User: The target is a bacterial STAS domain-containing protein: MKFEIDKQKDKTIFKLESKSLDHTIAADVKAELIFLQKEIDNQFIIDLKDVTKCDSSGLSVLLLSERMEREKNRKLILQNVNPNVMDLMKIARLDRVFNLK

The starting nanobody, numbered sequentially along its chain: EVQLLESGGGEVQPGGSLRLSCAASGFTFRYYNMSWYRQAPGKQREWVSTIYVSGVTNYAESVKGRFTISRDNAKNTLYLQMSSLRAEDTAVYYCAAKPYFTTPSDSEEYWGQGTLVTVKP

Folding the sequences together gives this model.
């Protein structure tokens, strides 16, 4: 798992630098997001530009991240979602759950 | 001024153990992701392990189960416990630091001078 966190005045961007968001890294990504989302107080964005593969474990991590923001009356934004990942979200009927940019 | 000073390198027999340390100064250690890299003679520098500010750890496949990264934020020190050492682990080992939060203008990684680990045949 590799990532960068770009913290700006009005937003924080978690850039996942992995080709896959799946069962091989899901637990690590989940732990990192739980830590990060407790530490920030602005708009949270997950950048999925590099992610071309995702499975149900990966989607579950994103759902947890969305729930954490919603519980704080904030909206999680997912950006740069590749077509393969978008197709998986639509099949799972989650494309309306996430705020996509 | 940022300083990363590695120590604990030396000669060891195959199957042996070593503990590397990296003493850090000149930055707020607890806010930095810390990594070990290594460079064998004639080879490119390769990533070994990272410990994030969150406490999450990650390892190169070649060292999983044999190496353990840890940090002591009170002592501003990064550690690498190496066990079951093999000849292919012979390299100069480098400590590196990168801020947990980066900005477009500040993403610089800091590097130590390295400590030599030699696993004798």

All structures and binding effects here are computed predictions, with no experimental measurement behind them.

Does V56A, in the binder's CDR2, impair binding to the target?

Advisor: Yes, predicted binding is severely impaired. Val56 rests against Asp28 and Ala31 on a target helix, whereas alanine only grazes target Met1 and Glu32. Binder Tyr100 also loses its packing against target Glu32. A lone methyl group is probably too small to fill this space.

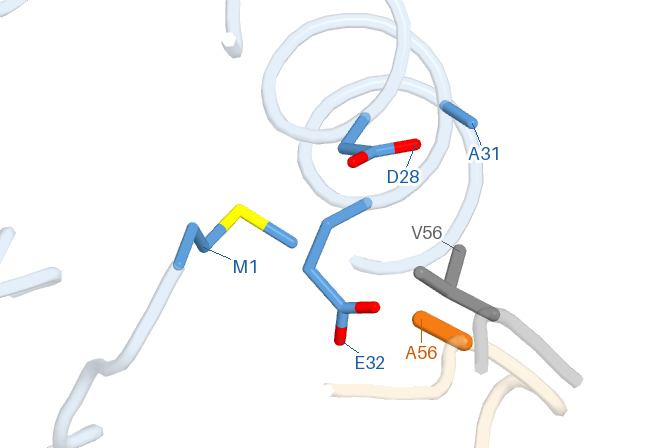
V56A near target Met1, Asp28, Ala31 and Glu32, with the old side chain gray, the new one orange and target residues blue. Throughout, dashed lines are the polar contacts of just the one model drawn; only those that persist from model to model count as bonds in the text.

User: True or false: compared with the parent sequence, S54M in CDR2 changes binding very little.

Advisor: False; modelled binding deteriorates sharply. Ser54 hydrogen-bonds to target Glu32 and lies against target Phe35. With methionine, the binder cannot be placed reliably. One plausible cause is that the glutamate loses a polar partner and gains a longer, greasy neighbor.

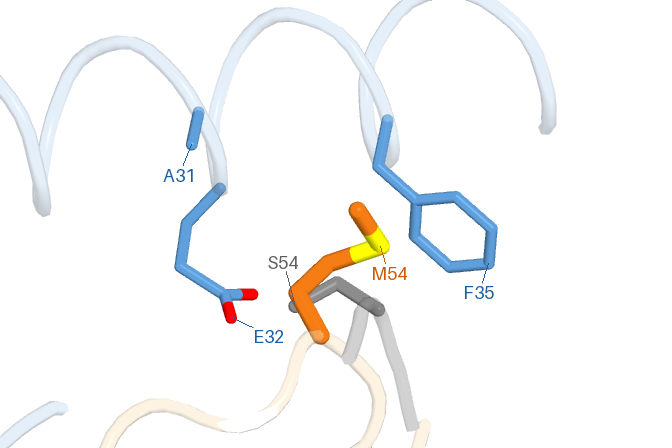
S54M beside target Ala31, Glu32 and Phe35.

User: Compare the V53T variant with the parent sequence: which binds more tightly?

Advisor: The parent sequence is predicted to. Both residues at this CDR2 position contact target Phe35. Threonine has nearly the shape of valine but replaces a methyl with a hydroxyl, which may suit the nonpolar ring less well.

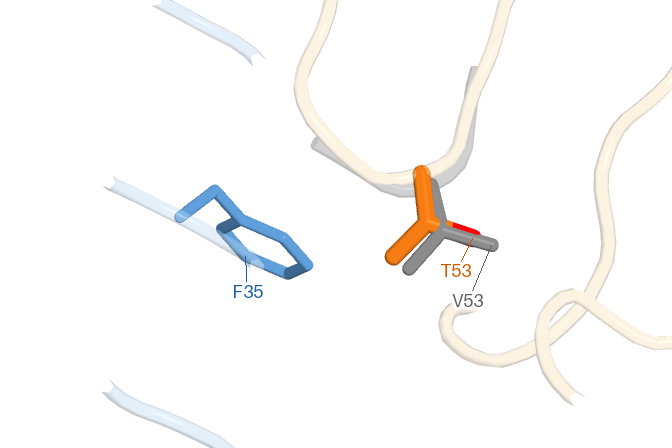
V53T next to target Phe35.

User: Predict the direction in which P104N, in CDR3, shifts affinity.

Advisor: Neither direction; predicted affinity is about the same. Proline and asparagine each just brush target Asp6, so there seems little to gain or lose. The parent sequence keeps its proline.

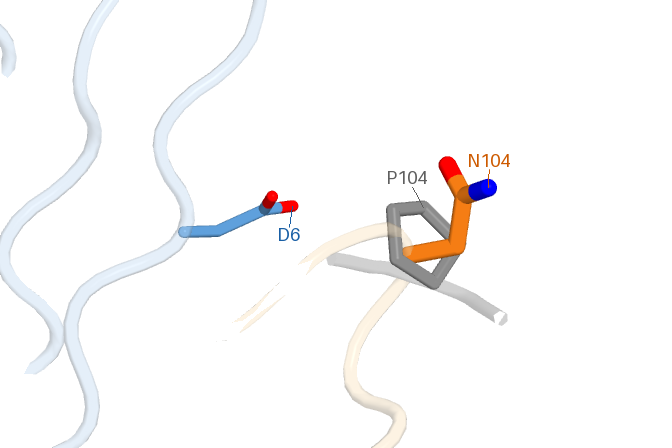
P104N near target Asp6.

User: What is the expected binding outcome of P104G?

Advisor: Probably unchanged binding, by the prediction. Glycine stays at the fringe of target Asp6, as proline does. Since glycine is far more flexible, the loop apparently does not depend on proline's rigidity. This edit is not carried forward either.

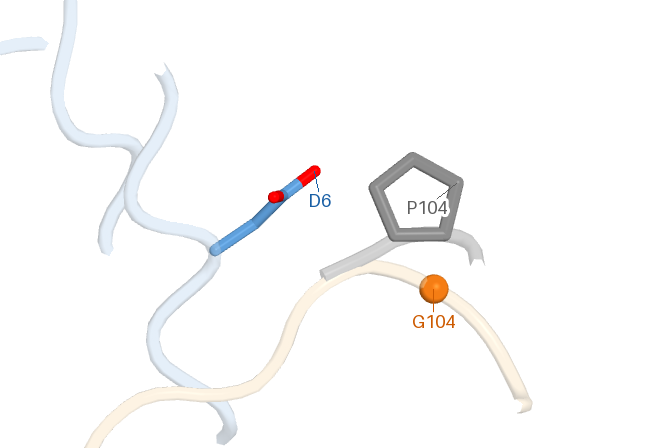
P104G near target Asp6.

User: Does V56K impair binding?

Advisor: Yes, computed binding is greatly impaired. Valine's contacts with target Asp28 and Ala31 give way to a complex with no dependable arrangement. Lysine might seem a natural partner for the nearby acidic residues, but a flexible, charged chain may be costly to fit where valine sits.

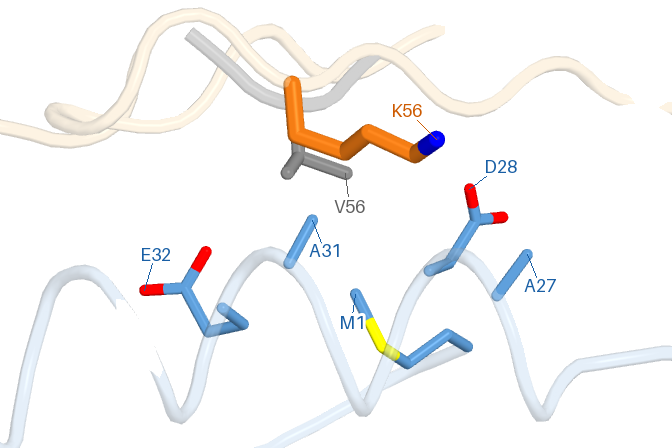
V56K laid onto the parent sequence's pose, with target Met1, Ala27, Asp28, Ala31 and Glu32.

User: True or false: T102D and S107G together, both in CDR3, change binding very little.

Advisor: False; predicted binding deteriorates badly. Thr102 pairs its backbone with those of target Ile5 and Lys7, as neighboring strands do, while Ser107 only skims target Glu4. The variant has no trustworthy bound position. Aspartate may be repelled by target Glu4 and Asp6, and glycine may loosen the loop, but this trial cannot separate the two.

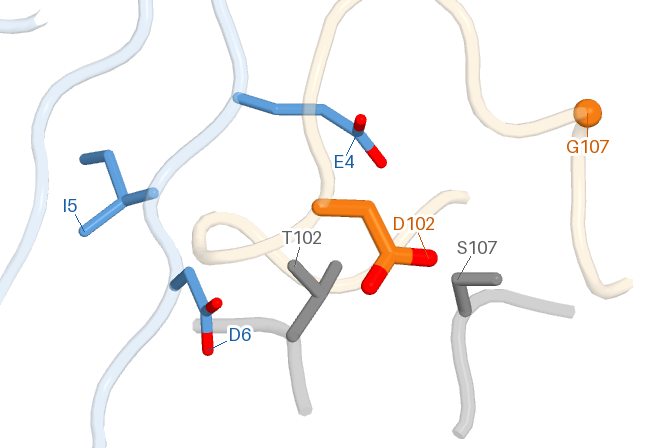
T102D and S107G laid onto the parent sequence's pose, with target Glu4, Ile5 and Asp6.

User: Which binds more tightly, the T102W variant or the parent sequence?

Advisor: The parent sequence, as modelled. Tryptophan keeps the backbone pairing with target Ile5 and adds packing and a hydrogen bond with target Glu4, but loses the pairing with target Lys7. Binder Thr103 picks up a bond to that lysine's backbone, while binder Tyr52 loses its bond to target Met1. The bulky ring may shift the binder enough to outweigh the new contacts.

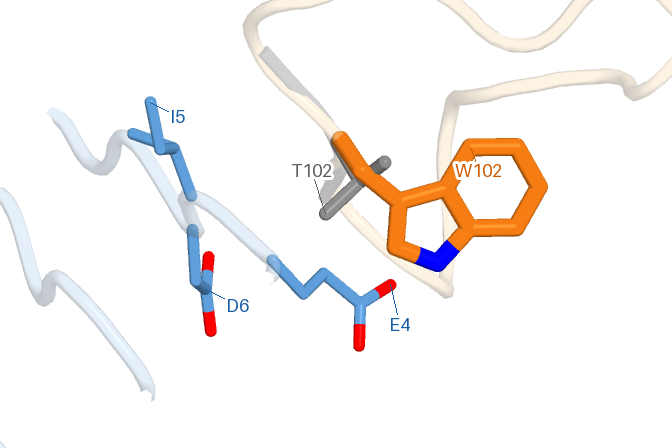
T102W alongside target Glu4, Ile5 and Asp6.

User: In which direction does V56Y shift affinity?

Advisor: Upward; affinity is predicted to rise. Tyrosine keeps valine's contact with target Asp28, gives up Ala31, and reaches target Met1, both lying against it and hydrogen-bonding to its backbone. Binder Tyr52 loses its own bond to that backbone, and binder Tyr100 comes away from target Leu36. A broad ring with a polar tip seems to repay those losses by bridging the target's helix and N-terminus. V56Y joins the parent sequence.

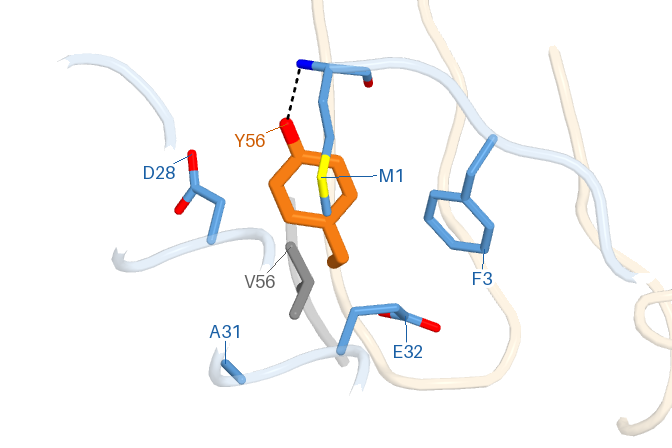
V56Y among target Met1, Phe3, Asp28, Ala31 and Glu32.

User: What outcome is expected from T103K, in CDR3?

Advisor: Diminished binding is expected. Threonine and lysine both make only glancing contact with target Asp6 and Lys7, so the contacts do not explain the drop.

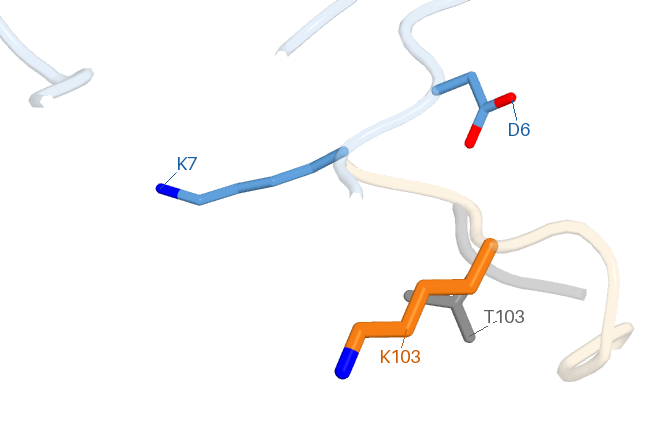
T103K near target Asp6 and Lys7.

User: Does combining Y56S with T103K impair binding?

Advisor: Yes, predicted binding is heavily impaired. No reliable complex emerges. Serine keeps a hydroxyl but lacks the ring that spans target Met1 and Asp28. T103K, at the margin of the interface, does less harm alone, which suggests that losing Tyr56 adds to the damage.

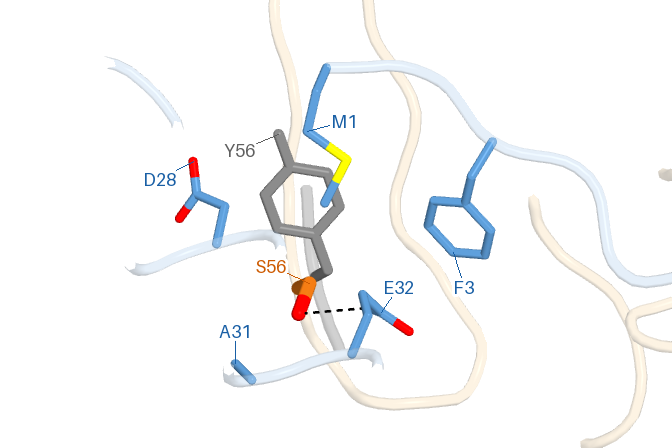
Y56S with target Met1, Phe3, Asp28, Ala31 and Glu32.

User: True or false: V53I changes binding very little.

Advisor: False; computed binding deteriorates. Isoleucine meets target Phe35 just as valine does, so the contacts show no clear cause. With threonine also falling short, the position may favor both valine's size and its nonpolar character.

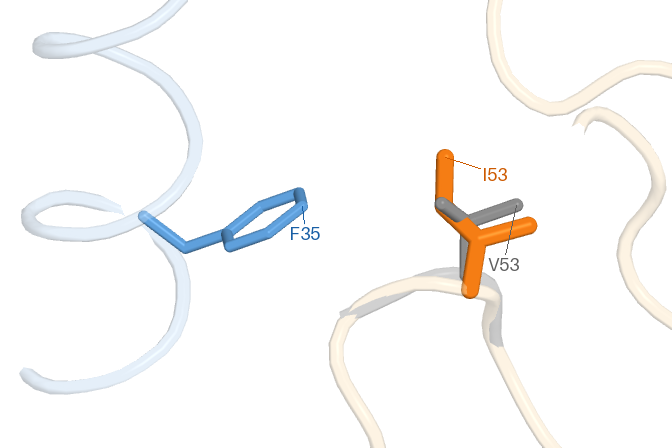
V53I next to target Phe35.

User: Compare a variant carrying S54R and F101I with the parent sequence: which binds more tightly?

Advisor: The variant is predicted to. In CDR2, Arg54 replaces serine's hydrogen bond to target Glu32 with a salt bridge and lies along target Ala31, Glu32 and Phe35. In CDR3, Ile101 retains phenylalanine's contacts with target Ile5 and Lys7 but drops those with Leu36 and Ile40. Binder Tyr52 gains a bond to the backbone of target Phe3, and binder Tyr100 loses its bond to target Glu32.

Arginine, unlike methionine, offers that glutamate a polar partner, which may help, but neither edit is tested alone. Both enter the parent sequence.

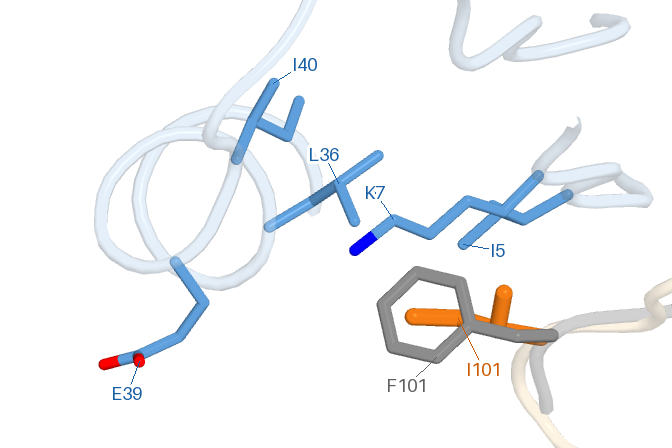
F101I with target Ile5, Lys7, Leu36, Glu39 and Ile40.

User: Predict which way Y52D, in CDR2, moves affinity.

Advisor: Downward; modelled affinity drops steeply. Tyr52 sits against target Phe3 and hydrogen-bonds to its backbone, whereas the aspartate variant finds no convincing placement. A short, charged side chain probably cannot replace either interaction, and target Glu32 may repel it.

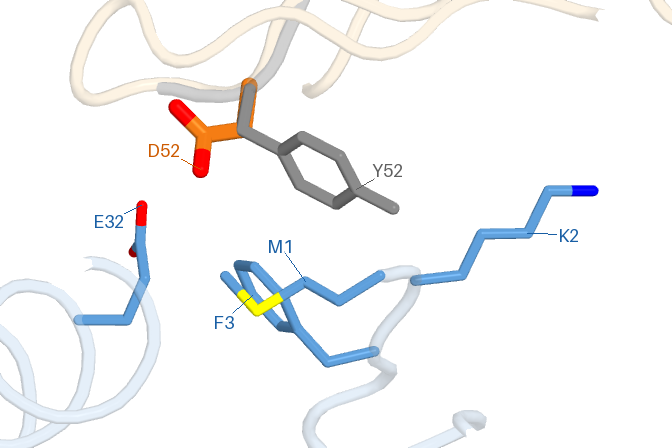
Y52D laid onto the parent sequence's pose, with target Met1, Lys2, Phe3 and Glu32.

User: What is the expected binding outcome of Y56R?

Advisor: Greatly diminished binding is expected. Arginine reproduces tyrosine's contacts with target Met1 and Asp28, including the backbone hydrogen bond. However, binder Tyr52 and Asn58 lose their bonds to the backbones of target Phe3 and Met1, respectively. The rigid ring may support those neighbors in a way that a flexible chain cannot.

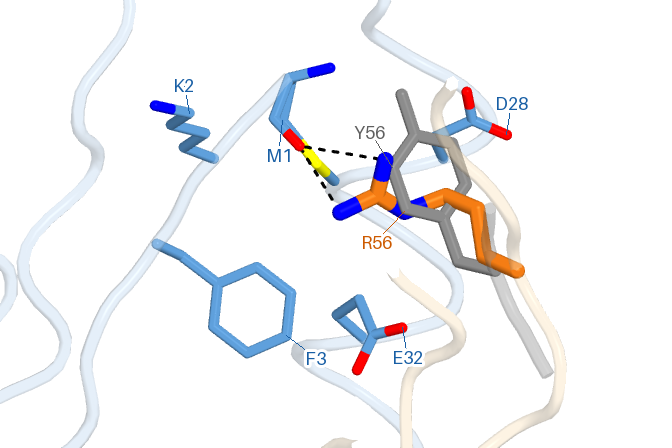
Y56R among target Met1, Lys2, Phe3, Asp28 and Glu32.

User: Does Y52F impair binding?

Advisor: Yes, and the predicted loss is large. Phenylalanine still touches target Phe3 but has no hydroxyl to bond to its backbone. Binder Val53 also loses contact with target Phe35, although binder Tyr100 regains its bond to target Glu32. The hydroxyl appears to help seat CDR2.

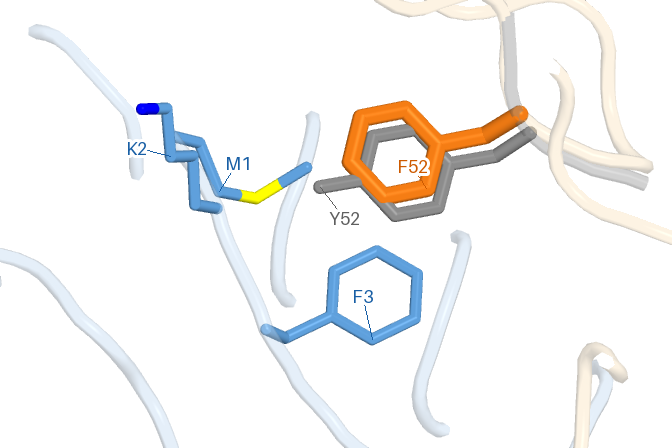
Y52F beside target Met1, Lys2 and Phe3.

User: True or false: Y56N makes very little difference to binding.

Advisor: False; predicted binding deteriorates greatly. Asparagine hydrogen-bonds to target Glu32 instead of engaging Met1 and Asp28. Binder Arg54 gains a salt bridge with target Asp28, and binder Tyr100 a bond to target Glu32. Meanwhile, binder Tyr52 and Asn58 lose their bonds to the target backbone, and framework Trp47 leaves target Lys2. Extra polar contacts on the helix apparently cannot replace the hold on the N-terminus.

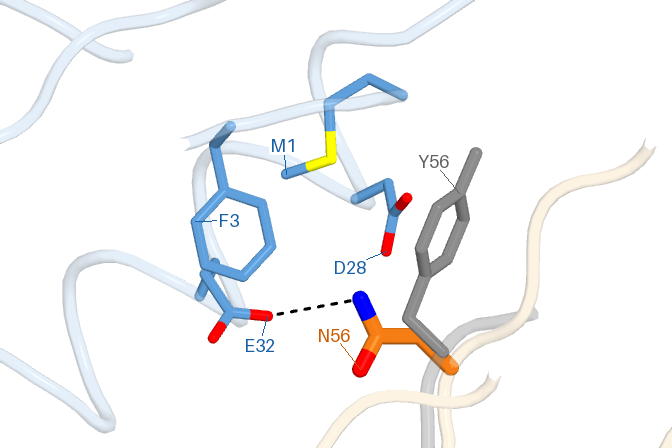
Y56N with target Met1, Phe3, Asp28 and Glu32.

User: Between the N58F variant and the parent sequence, which binds more tightly?

Advisor: The parent sequence, according to the prediction. At this CDR2 position, phenylalanine trades asparagine's hydrogen bond to the backbone of target Met1 for packing against target Met1 and Lys2. The bond seems worth more than the added surface.

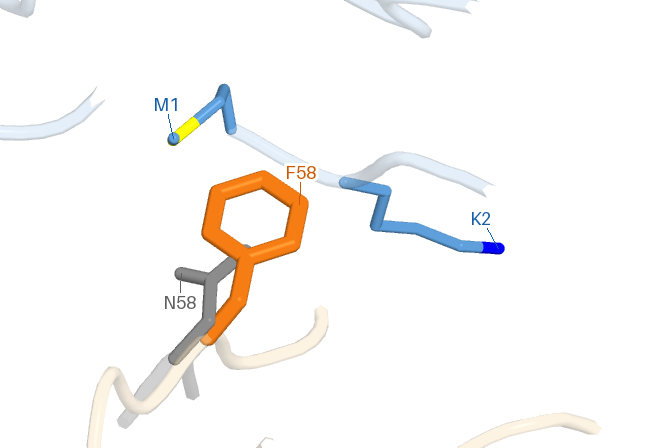
N58F beside target Met1 and Lys2.

User: Predict the direction in which Y56G shifts affinity.

Advisor: Downward; computed affinity falls a long way. Tyrosine's contacts with target Met1 and Asp28 vanish, and glycine makes no lasting contact of its own. Binder Asn58 loses its bond to target Met1, while binder Tyr100 recovers one to target Glu32. Removing the side chain probably leaves a gap and a looser loop.

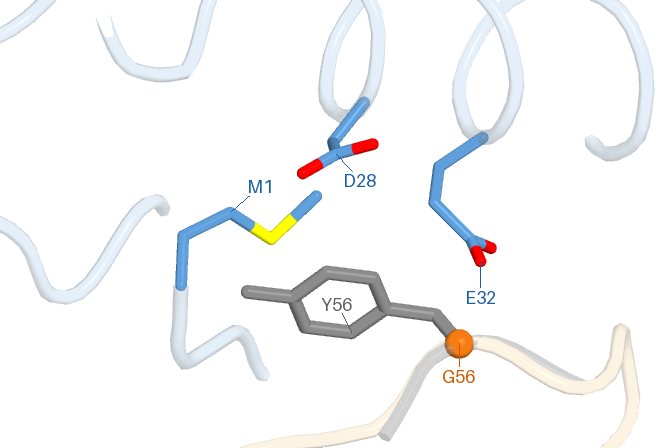
Y56G near target Met1, Asp28 and Glu32.

User: Which design comes out best overall?

Advisor: The one carrying S54R, V56Y and F101I, which has a confidently modelled interface and is predicted to bind far better than the starting nanobody: EVQLLESGGGEVQPGGSLRLSCAASGFTFRYYNMSWYRQAPGKQREWVSTIYVRGYTNYAESVKGRFTISRDNAKNTLYLQMSSLRAEDTAVYYCAAKPYITTPSDSEEYWGQGTLVTVKP

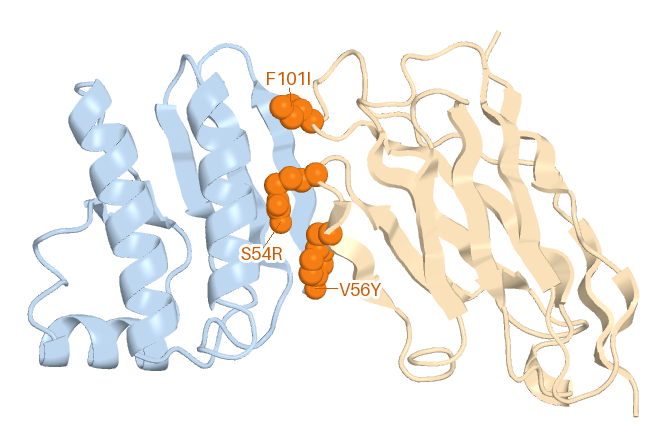
The whole final complex, with the target pale blue, the binder pale orange and the side chains that differ from the start as orange spheres.

User: What does this target want from a binder?

Advisor: The predictions favor a binder that holds both the target's N-terminal strand and the helix beside it. In CDR2, they favor tyrosines at 52 and 56, each combining ring packing with a hydrogen bond to the target backbone, supported by a further bond from Asn58. Compact, nonpolar Val53 suits target Phe35. Binder position 54 appears to need a polar partner for target Glu32, with arginine favored in combination with Ile101.

In CDR3, Tyr100 covers target Phe3, Ile5 and Phe35, Ile101 lies against target Ile5 and Lys7, and Thr102 pairs with the strand's backbone. Binder Lys98 forms a salt bridge with target Glu4, and binder Trp47 contacts target Lys2, though these two and Tyr100 are never edited. Binder position 104 tolerates both asparagine and glycine.

The predictions disfavor small or positively charged replacements for binder Tyr56, losing the hydroxyl at 52, threonine or isoleucine at 53, methionine at 54, bulky rings at 58 or 102, and lysine at 103. Above all, they favor preserving the network of hydrogen bonds to the target's N-terminal backbone, together with the packing around it.